How does a small antibody domain hold on to a helical surface where greasy side chains lie among charged and polar ones? It has to cover the nonpolar patches without stranding groups that give up their water and need new partners. The target here is a tetratricopeptide repeat-containing protein from Flavobacterium caeni, possibly just one domain of it, and the binder is a nanobody. All structures and changes in binding described here are predicted, and none is measured.

Target sequence: MAGDLQNFPVLLAKIHLATAAIQTTQARYTDADKNYDAAWTILQRNQLEQSTIAAEALHGKGMVALQQRKYGLAETMFNQVLSFPLVDRYTKAST

Starting nanobody sequence: EVQLVESGGGLVQAGGSLRLSCVASGILSSDSVMAWYRQPPGNERDWVATISKFGTNYADSVKGRFTVSRDNAKNTLYLQMNSLEPEDTATYYCWDSEYDIWGQGTLVTVSS

Predicted starting complex, target first:
């Protein structure tokens, strides 16, 4: 079953995003960052780095930074999210 | 203490090009997030471009004209600015996430 996920890179990336979001609420920031990075790597390999899902990964990195009170990093990550052409209304509102 | 020093600003005609440099006085992690911001006269500071392990991202107003890059061996961040327009006139600042520090800025003036 895990091997089948390699054929569904968007699903695998979304699993990493969901895991990272949970870890962020648990204050497991190092683990959350690793899962956001993993999602990004999958998306980049599949030429999806301009996708809404890629924007979600960057937004998640910004939230991790914000929870750690790294406000400059959070701002910079959120500015990148706002530059995505497909960023949905909810993502922009929460930044 | 690490300091960032921007250089390469000046007066340029519209349509021209400039390359800005930002040199760090100390060692920065290759994993740090670095960014260029700019502050037009009398206005708030705006984000321009970011470089990180995720690659590069650009504000819509500069996409296709500006390129950010870094040389880790020289501790230097670059901003190549092509097809400059008068609205690009601003003081340009370099920022680093590792120390959350800003440079003092370099002025770019684009005349019509």
């Amino acid at each position: 079953m895990a091997g089948d996920l390699q054929n569904f890179p968007v699903l695998l990336a979304k699993i990493h995003l969901a895991t990272a979001a949970i870890q962020t609420t648990q204050a497991r920031y190092t683990d959350a960052d690793k899962n956001y990075d993993a999602a990004w790597t999958i998306l980049q390999r599949n030429q999806l780095e301009q996708s809404t899902i890629a924007a979600e990964a960057l937004h998640g990195k910004g939230m991790v930074a914000l929870q750690q009170r790294k406000y400059g990093l959070a701002e910079t990550m959120f500015n990148q999210v706002l530059s995505f052409p497909l960023v949905d209304r909810y993502t922009k509102a929460s930044t | 203490e690490v300091q960032l020093v921007e250089s390469g600003g000046g007066l340029v005609q519209a349509g021209g090009s400039l390359r800005l440099s930002c040199v760090a006085s100390g060692i920065l992690s290759s994993d740090s997030v670095m960014a260029w911001y700019r502050q037009p006269p009398g206005n708030e500071r705006d984000w321009v471009a970011t470089i990180s392990k995720f690659g590069t991202n650009y504000a819509d107003s500069v996409k296709g004209r500006f390129t950010v890059s870094r040389d880790n061996a020289k501790n230097t961040l670059y901003l190549q600015m092509n097809s400059l327009e008068p609205e690009d006139t601003a003081t340009y600042y370099c920022w680093d996430s590792e120390y959350d520090i800003w440079g003092q800025g370099t002025l770019v003036t684009v005349s019509s």

Numbering runs sequentially along each chain and follows no antibody scheme. At the start, the binder's CDR2 loop reaches the target's D37, W40 and Q80, its CDR1 and CDR3 meet the target around L73, and its framework lies against T76, N79 and S83. Every substitution is made in the binder, and each variant is compared with the template, meaning the best design so far.

Would Y58->F in CDR2 tighten or loosen the predicted grip on the target?

Result: Neither, likely. Tyrosine and phenylalanine both only graze the target's S83, so the hydroxyl seems to contribute little. The starting design remains the template.

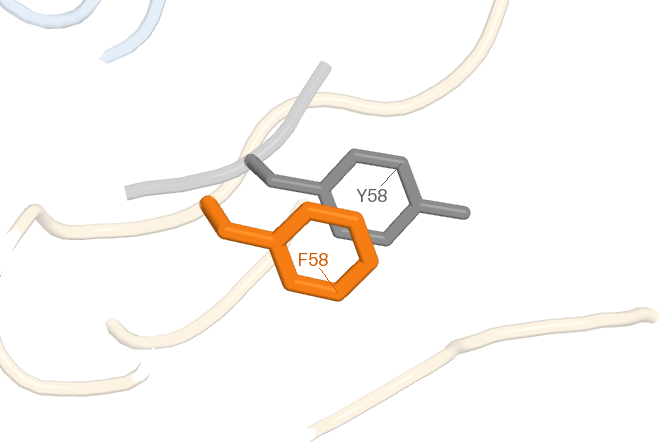
Y58->F, with no target residue near enough to draw; close-ups show old side chains in gray, new ones in orange and target residues in blue. Dashes in these pictures mark polar contacts in a single prediction; the discussion ignores those that don't recur across predictions.

I hope you don't mind my asking, but do F54->G, N57->T and Y58->W, all in CDR2, reduce the modelled hold?

Result: Yes, the predicted hold is reduced, and the variant has no reliable placement. In the template, F54 packs against the target's D37, W40, L58, K61 and M77, while N57 rests on Q80. Losing the ring is a plausible cause, though the other substitutions may share the blame.

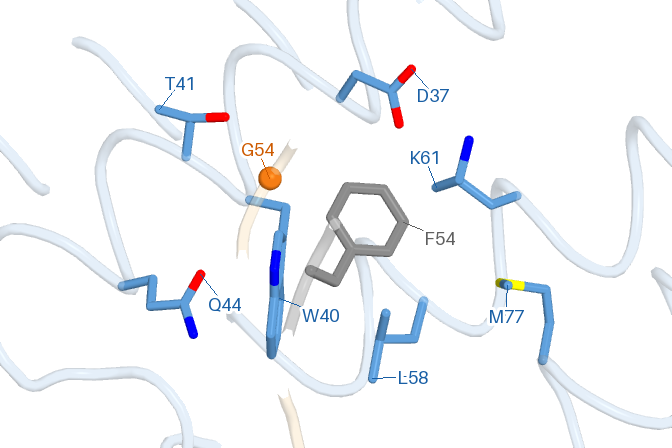
F54->G with target residues D37, W40, L58, K61 and M77.

Does K53->D in CDR2 reduce the binder's predicted affinity?

Result: Yes, it sharply reduces the computed affinity. K53 forms a salt bridge with the target's D37. Aspartate would put a negative charge beside another, which probably explains why no dependable complex emerges.

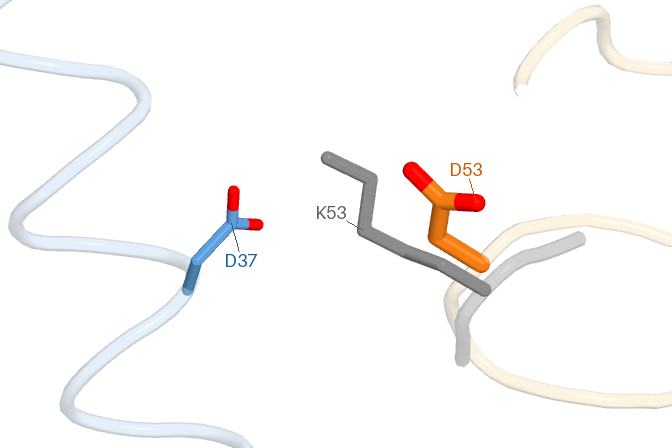
K53->D with the target's D37.

Does pairing N57->D with Y58->W hurt modelled binding?

Result: Yes, it hurts predicted binding badly and leaves the pose uncertain. The pair puts a charge where neutral N57 meets the target's Q80, and a larger ring where Y58 grazes S83. Their effects cannot be separated.

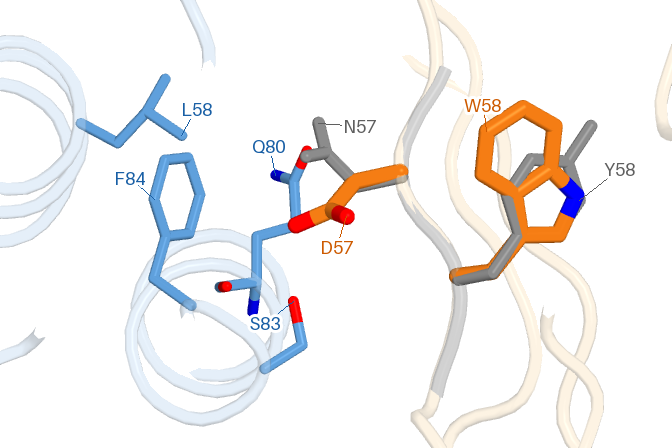
N57->D and Y58->W laid onto the earlier pose, near target residues L58, Q80, S83 and F84.

Would T50->S and Y58->G in CDR2, with D100->Y in CDR3, leave the binder binding any differently from the template?

Result: Yes, far more weakly in the prediction, with no trustworthy pose. Serine lacks the methyl group of T50, which packs against the target's T76 and Q80. Y58 and D100 only brush S83 and G72, respectively, so any harm there might come through loop shape.

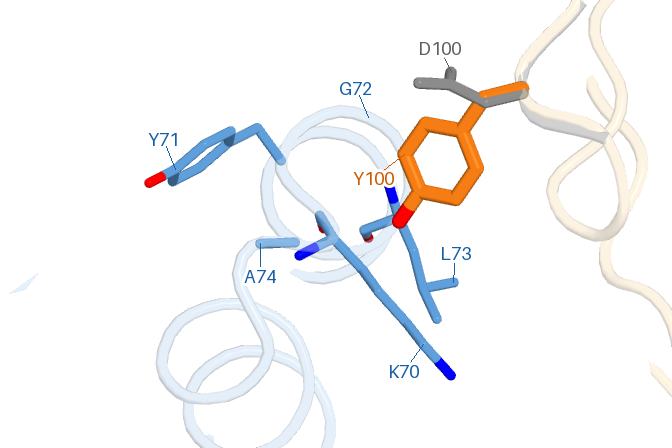
D100->Y laid onto the earlier pose, beside the target's K70 to A74.

Now consider F54->L by itself. Is it worth it?

Result: Probably, yes. A gain in binding is predicted. Leucine keeps the packing on the target's D37, W40 and K61 and the backbone hydrogen bond to W40, but gives up L58 and M77. Its backbone gains a hydrogen bond to Q44, and the binder's N57 gains one to Q80, suggesting that the loop settles differently. This variant becomes the template.

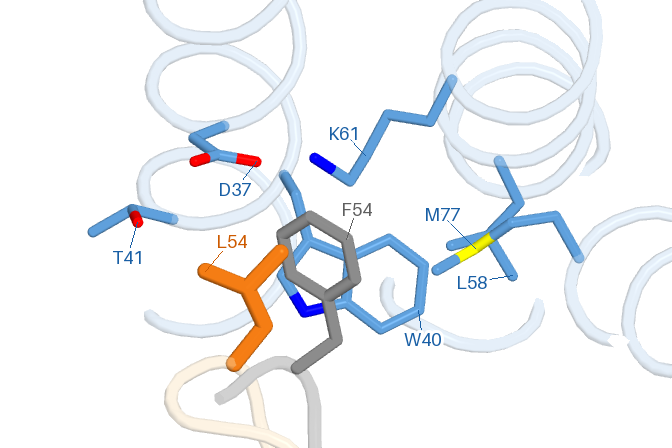
F54->L with target residues D37, W40, L58, K61 and M77.

Would V33->I in CDR1 tighten or loosen the modelled grip?

Result: Neither, it seems. Valine packs against the target's L73 and M77, whereas isoleucine keeps only M77, and the binder's L54 slips away from K61. The extra carbon brings no evident benefit, and V33 stays.

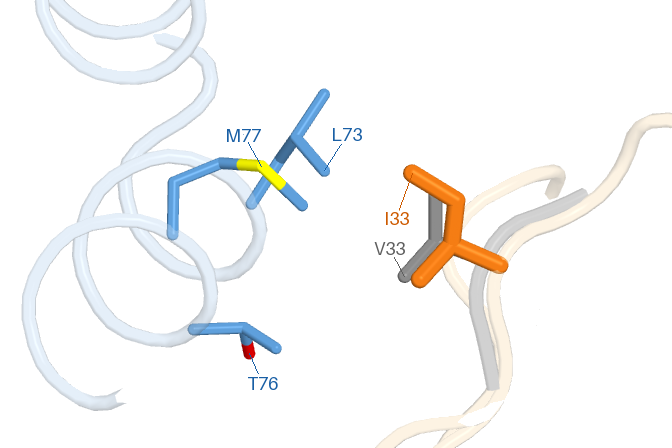
V33->I with target residues L73, T76 and M77.

If I may ask, does combining V33->I with T50->L reduce how well the binder is expected to hold on?

Result: Yes, the predicted hold is greatly reduced, and no convincing pose is found. Since V33->I alone changes little, suspicion falls on T50->L or the pairing. Leucine is bulkier than threonine and wholly nonpolar, perhaps a poor match for the target's T76 and Q80.

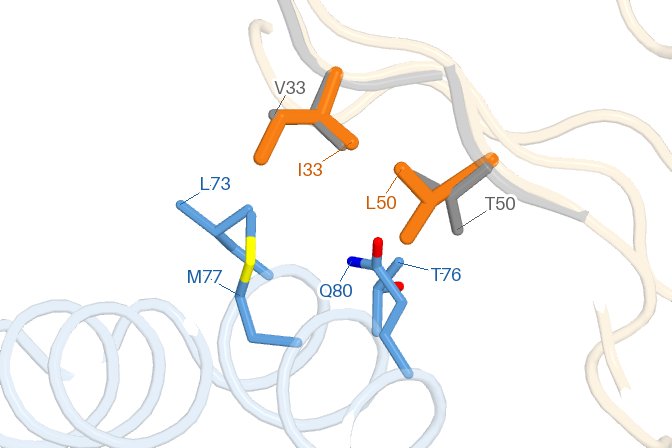
V33->I and T50->L laid onto the earlier pose, with target residues L73, T76, M77 and Q80.

Do K53->F and G55->N in CDR2, with W95->M in CDR3, reduce the computed affinity?

Result: Yes, they reduce the predicted affinity greatly, leaving the placement unresolved. Phenylalanine cannot form the salt bridge to the target's D37, and methionine replaces a broad ring that covers G72, L73 and T76. G55 has no lasting contact but may help the loop turn. Any of these changes could matter.

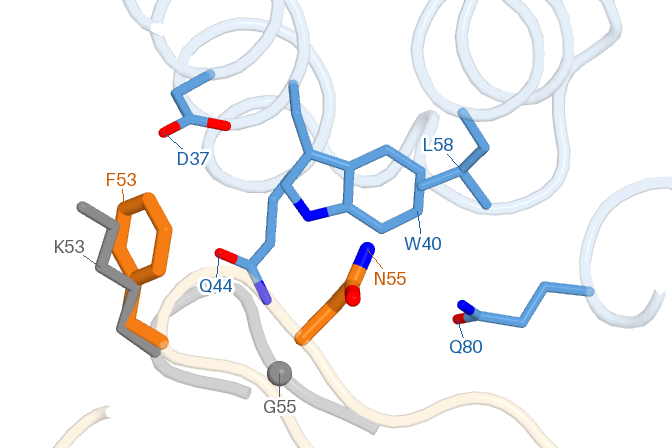
K53->F and G55->N laid onto the earlier pose, with target residues including D37, W40 and Q44.

Does N57->Y hurt the binder's modelled binding?

Result: Yes, it severely hurts predicted binding, and the pose becomes unreliable. N57 both packs against the target's Q80 and hydrogen-bonds to it. With this template's neighboring residues, a large ring apparently cannot make up for that amide.

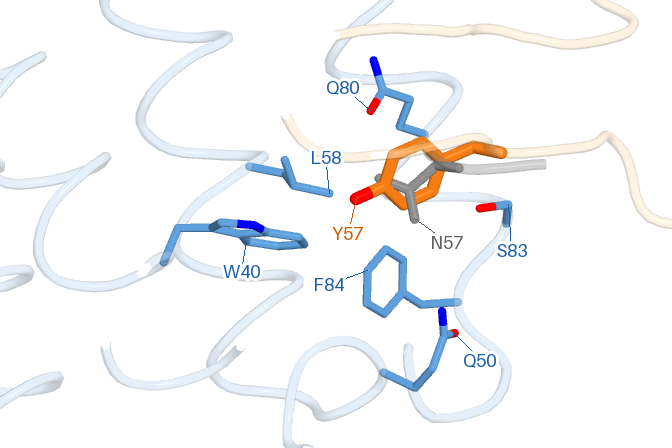
N57->Y with target residues including L58, Q80, S83 and F84.

Would A35->M in CDR1 make the binder bind any differently from the template?

Result: Yes, much more weakly by prediction, with no settled pose. Alanine only just reaches the target's T76. A light contact need not mean spare room, and methionine may crowd either the interface or the nanobody's own fold.

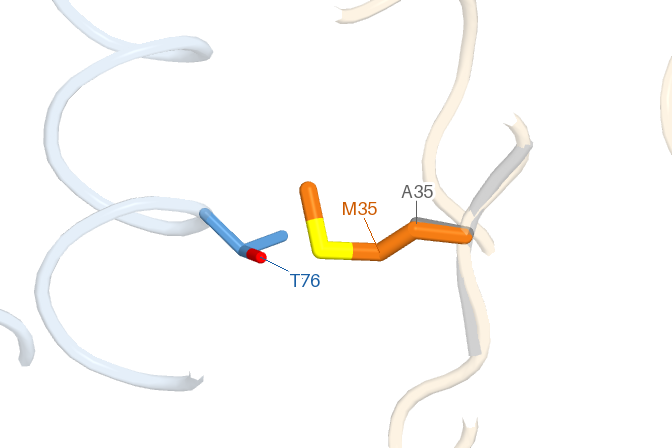
A35->M laid onto the earlier pose, beside the target's T76.

What about L54->V together with N57->Q? Is that worth it?

Result: Probably not; binding is predicted to fall. Valine still packs on the target's D37 and W40 but loses K61 and the backbone hydrogen bonds to W40 and Q44. Glutamine reaches the target's L58 and stays against Q80, but without hydrogen-bonding to it. Either loss could contribute.

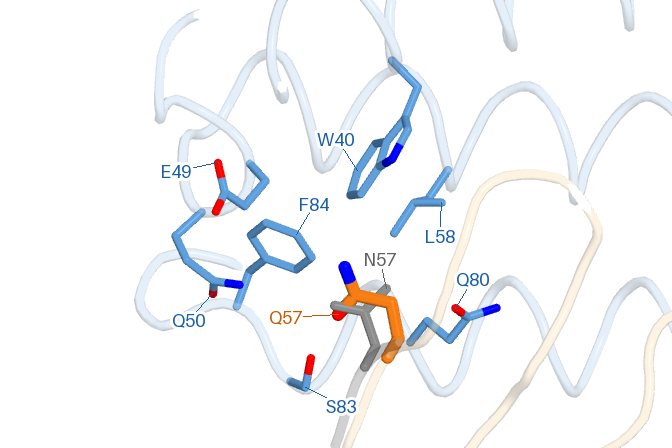
N57->Q with target residues including W40, L58, Q80 and F84.

Would L54->N tighten or loosen the computed grip?

Result: Loosen it, the prediction says. Asparagine keeps the packing and backbone hydrogen bond with the target's W40 but loses D37, K61 and Q44. A small polar side chain seems to cover this patch less well than leucine, so L54 stays.

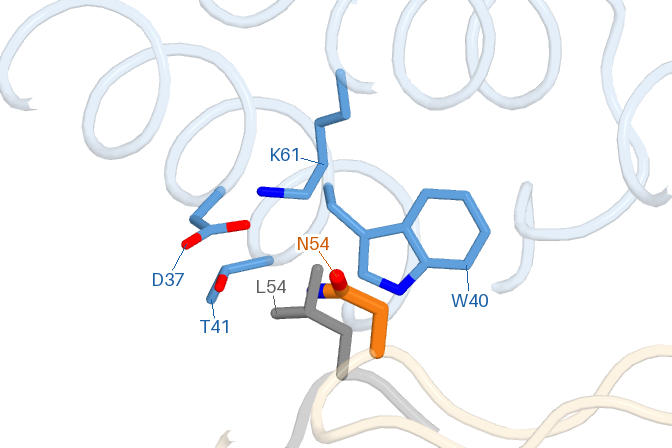
L54->N with target residues D37, W40, T41 and K61.

Forgive another question, but do T50->N, L54->Y and N57->Y reduce the modelled hold?

Result: No, the predicted hold becomes firmer. Y54 packs against the target's D37, W40, L58, K61 and M77 and hydrogen-bonds to D37 and K61, replacing leucine's backbone bonds. Y57 packs on Q80 and F84. N50 stays against T76 and takes up hydrogen bonding to Q80. Elsewhere, the binder's Y37 gains packing on E75 and loses a hydrogen bond to N79, while its V33 leaves M77.

N57->Y alone is strongly unfavorable, so context matters: N50 may supply the partner that Q80 loses. No single substitution can claim the gain, and all three enter the template.

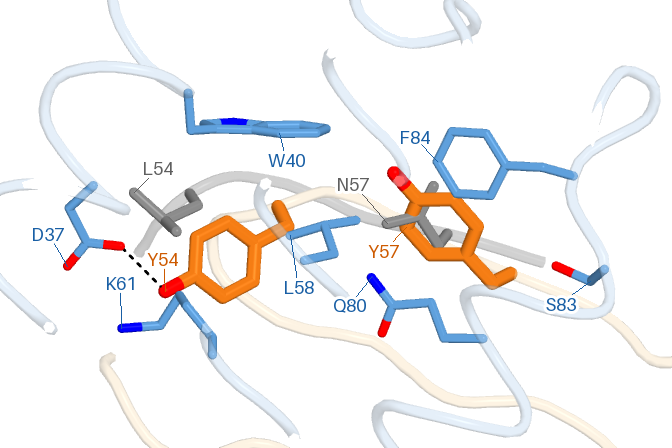
L54->Y and N57->Y with target residues D37, W40, L58, K61, Q80 and F84.

Does V33->I, joined by S52->G in CDR2, reduce the predicted affinity?

Result: No, it raises the computed affinity. Where V33 packs on the target's L73, isoleucine only skims L73, T76 and M77, and position 52 has no persistent contact before or after. The binder's Y37 gains a hydrogen bond to the backbone of T76, but the contacts at the substituted positions do not explain the improvement. Both substitutions are carried forward.

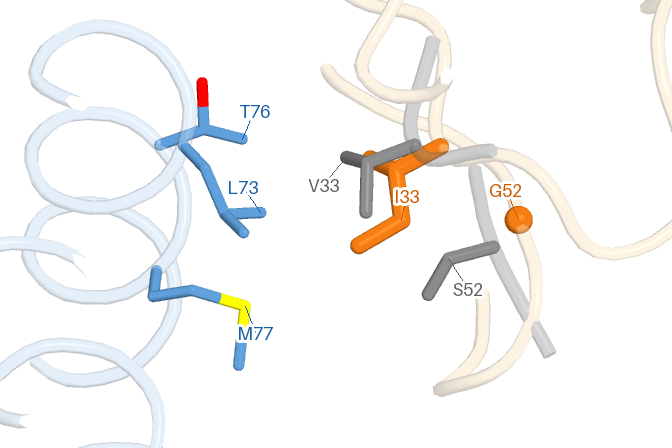
V33->I and S52->G with target residues L73, T76 and M77.

Do N50->W and W95->D hurt modelled binding?

Result: Yes, predicted binding suffers heavily, and no credible pose remains. A bulky ring replaces the amide that bonds to the target's Q80, while a small charged group replaces the ring over G72, L73 and T76. Crowding and lost nonpolar cover are both plausible causes.

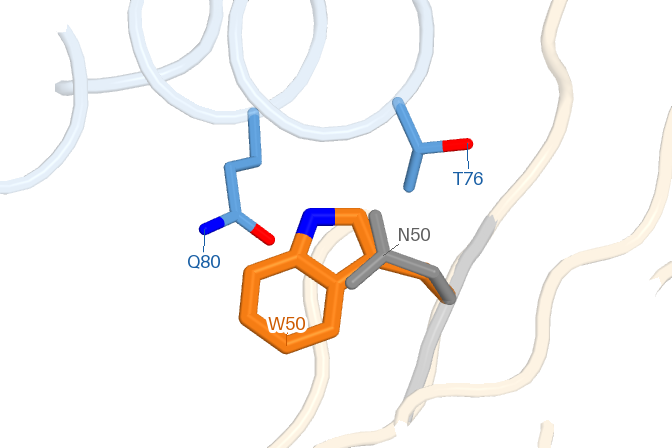
N50->W laid onto the earlier pose, with the target's T76 and Q80.

Would A35->E, Y54->E and W95->T leave the binder binding any differently from the template?

Result: Yes, far more weakly as modelled, and its placement is unclear. Glutamates would sit near the target's T76 and near its acidic D37, while the rings covering W40 and L73 disappear. The blame cannot be divided, and the template stands.

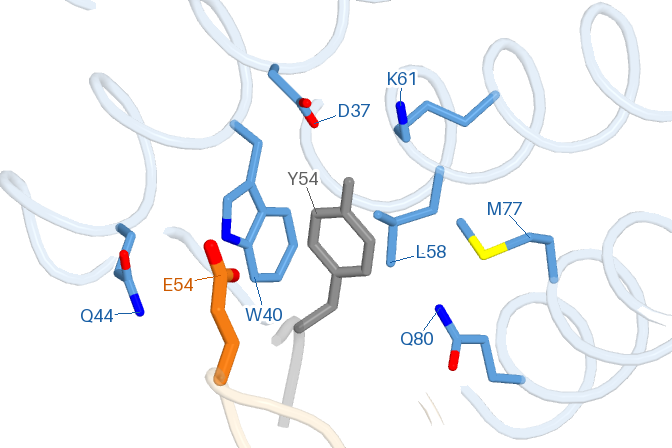
Y54->E laid onto the earlier pose, with target residues including D37, W40, L58, K61 and M77.

The best design overall carries V33->I, T50->N, S52->G, F54->Y and N57->Y. It is predicted to bind far better than the start, with a confidently modelled interface.

Final sequence: EVQLVESGGGLVQAGGSLRLSCVASGILSSDSIMAWYRQPPGNERDWVANIGKYGTYYADSVKGRFTVSRDNAKNTLYLQMNSLEPEDTATYYCWDSEYDIWGQGTLVTVSS

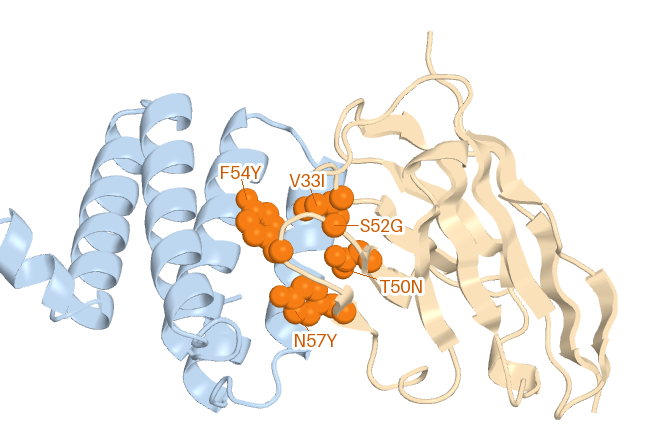
The final complex, with the target pale blue, the binder pale orange and side chains that differ from the start as orange spheres.

So what does this target want? The predictions favor a positive charge at binder position 53, facing the target's D37, and a sizeable side chain with nonpolar surface at 54, against W40. The best design uses tyrosine there, which also hydrogen-bonds to D37 and K61. They favor a compact polar partner for the target's Q80, either N57 or N50, with Y57 reaching F84 in the company of N50 and Y54.

The binder's W95 covers the target's G72, L73 and T76, and every variant replacing it fares poorly, though it never changes alone. The framework's contacts are untested by substitution: Y37 meets the target's E75 and T76, W47 packs on N79, Q80 and S83, and K63 bonds to the backbone of S83.

The predictions argue against a negative charge at binder position 53 and, less directly, against small or acidic residues at 54. They also disfavor extra bulk at 35, large nonpolar residues at 50, and tyrosine at 57 without accompanying changes.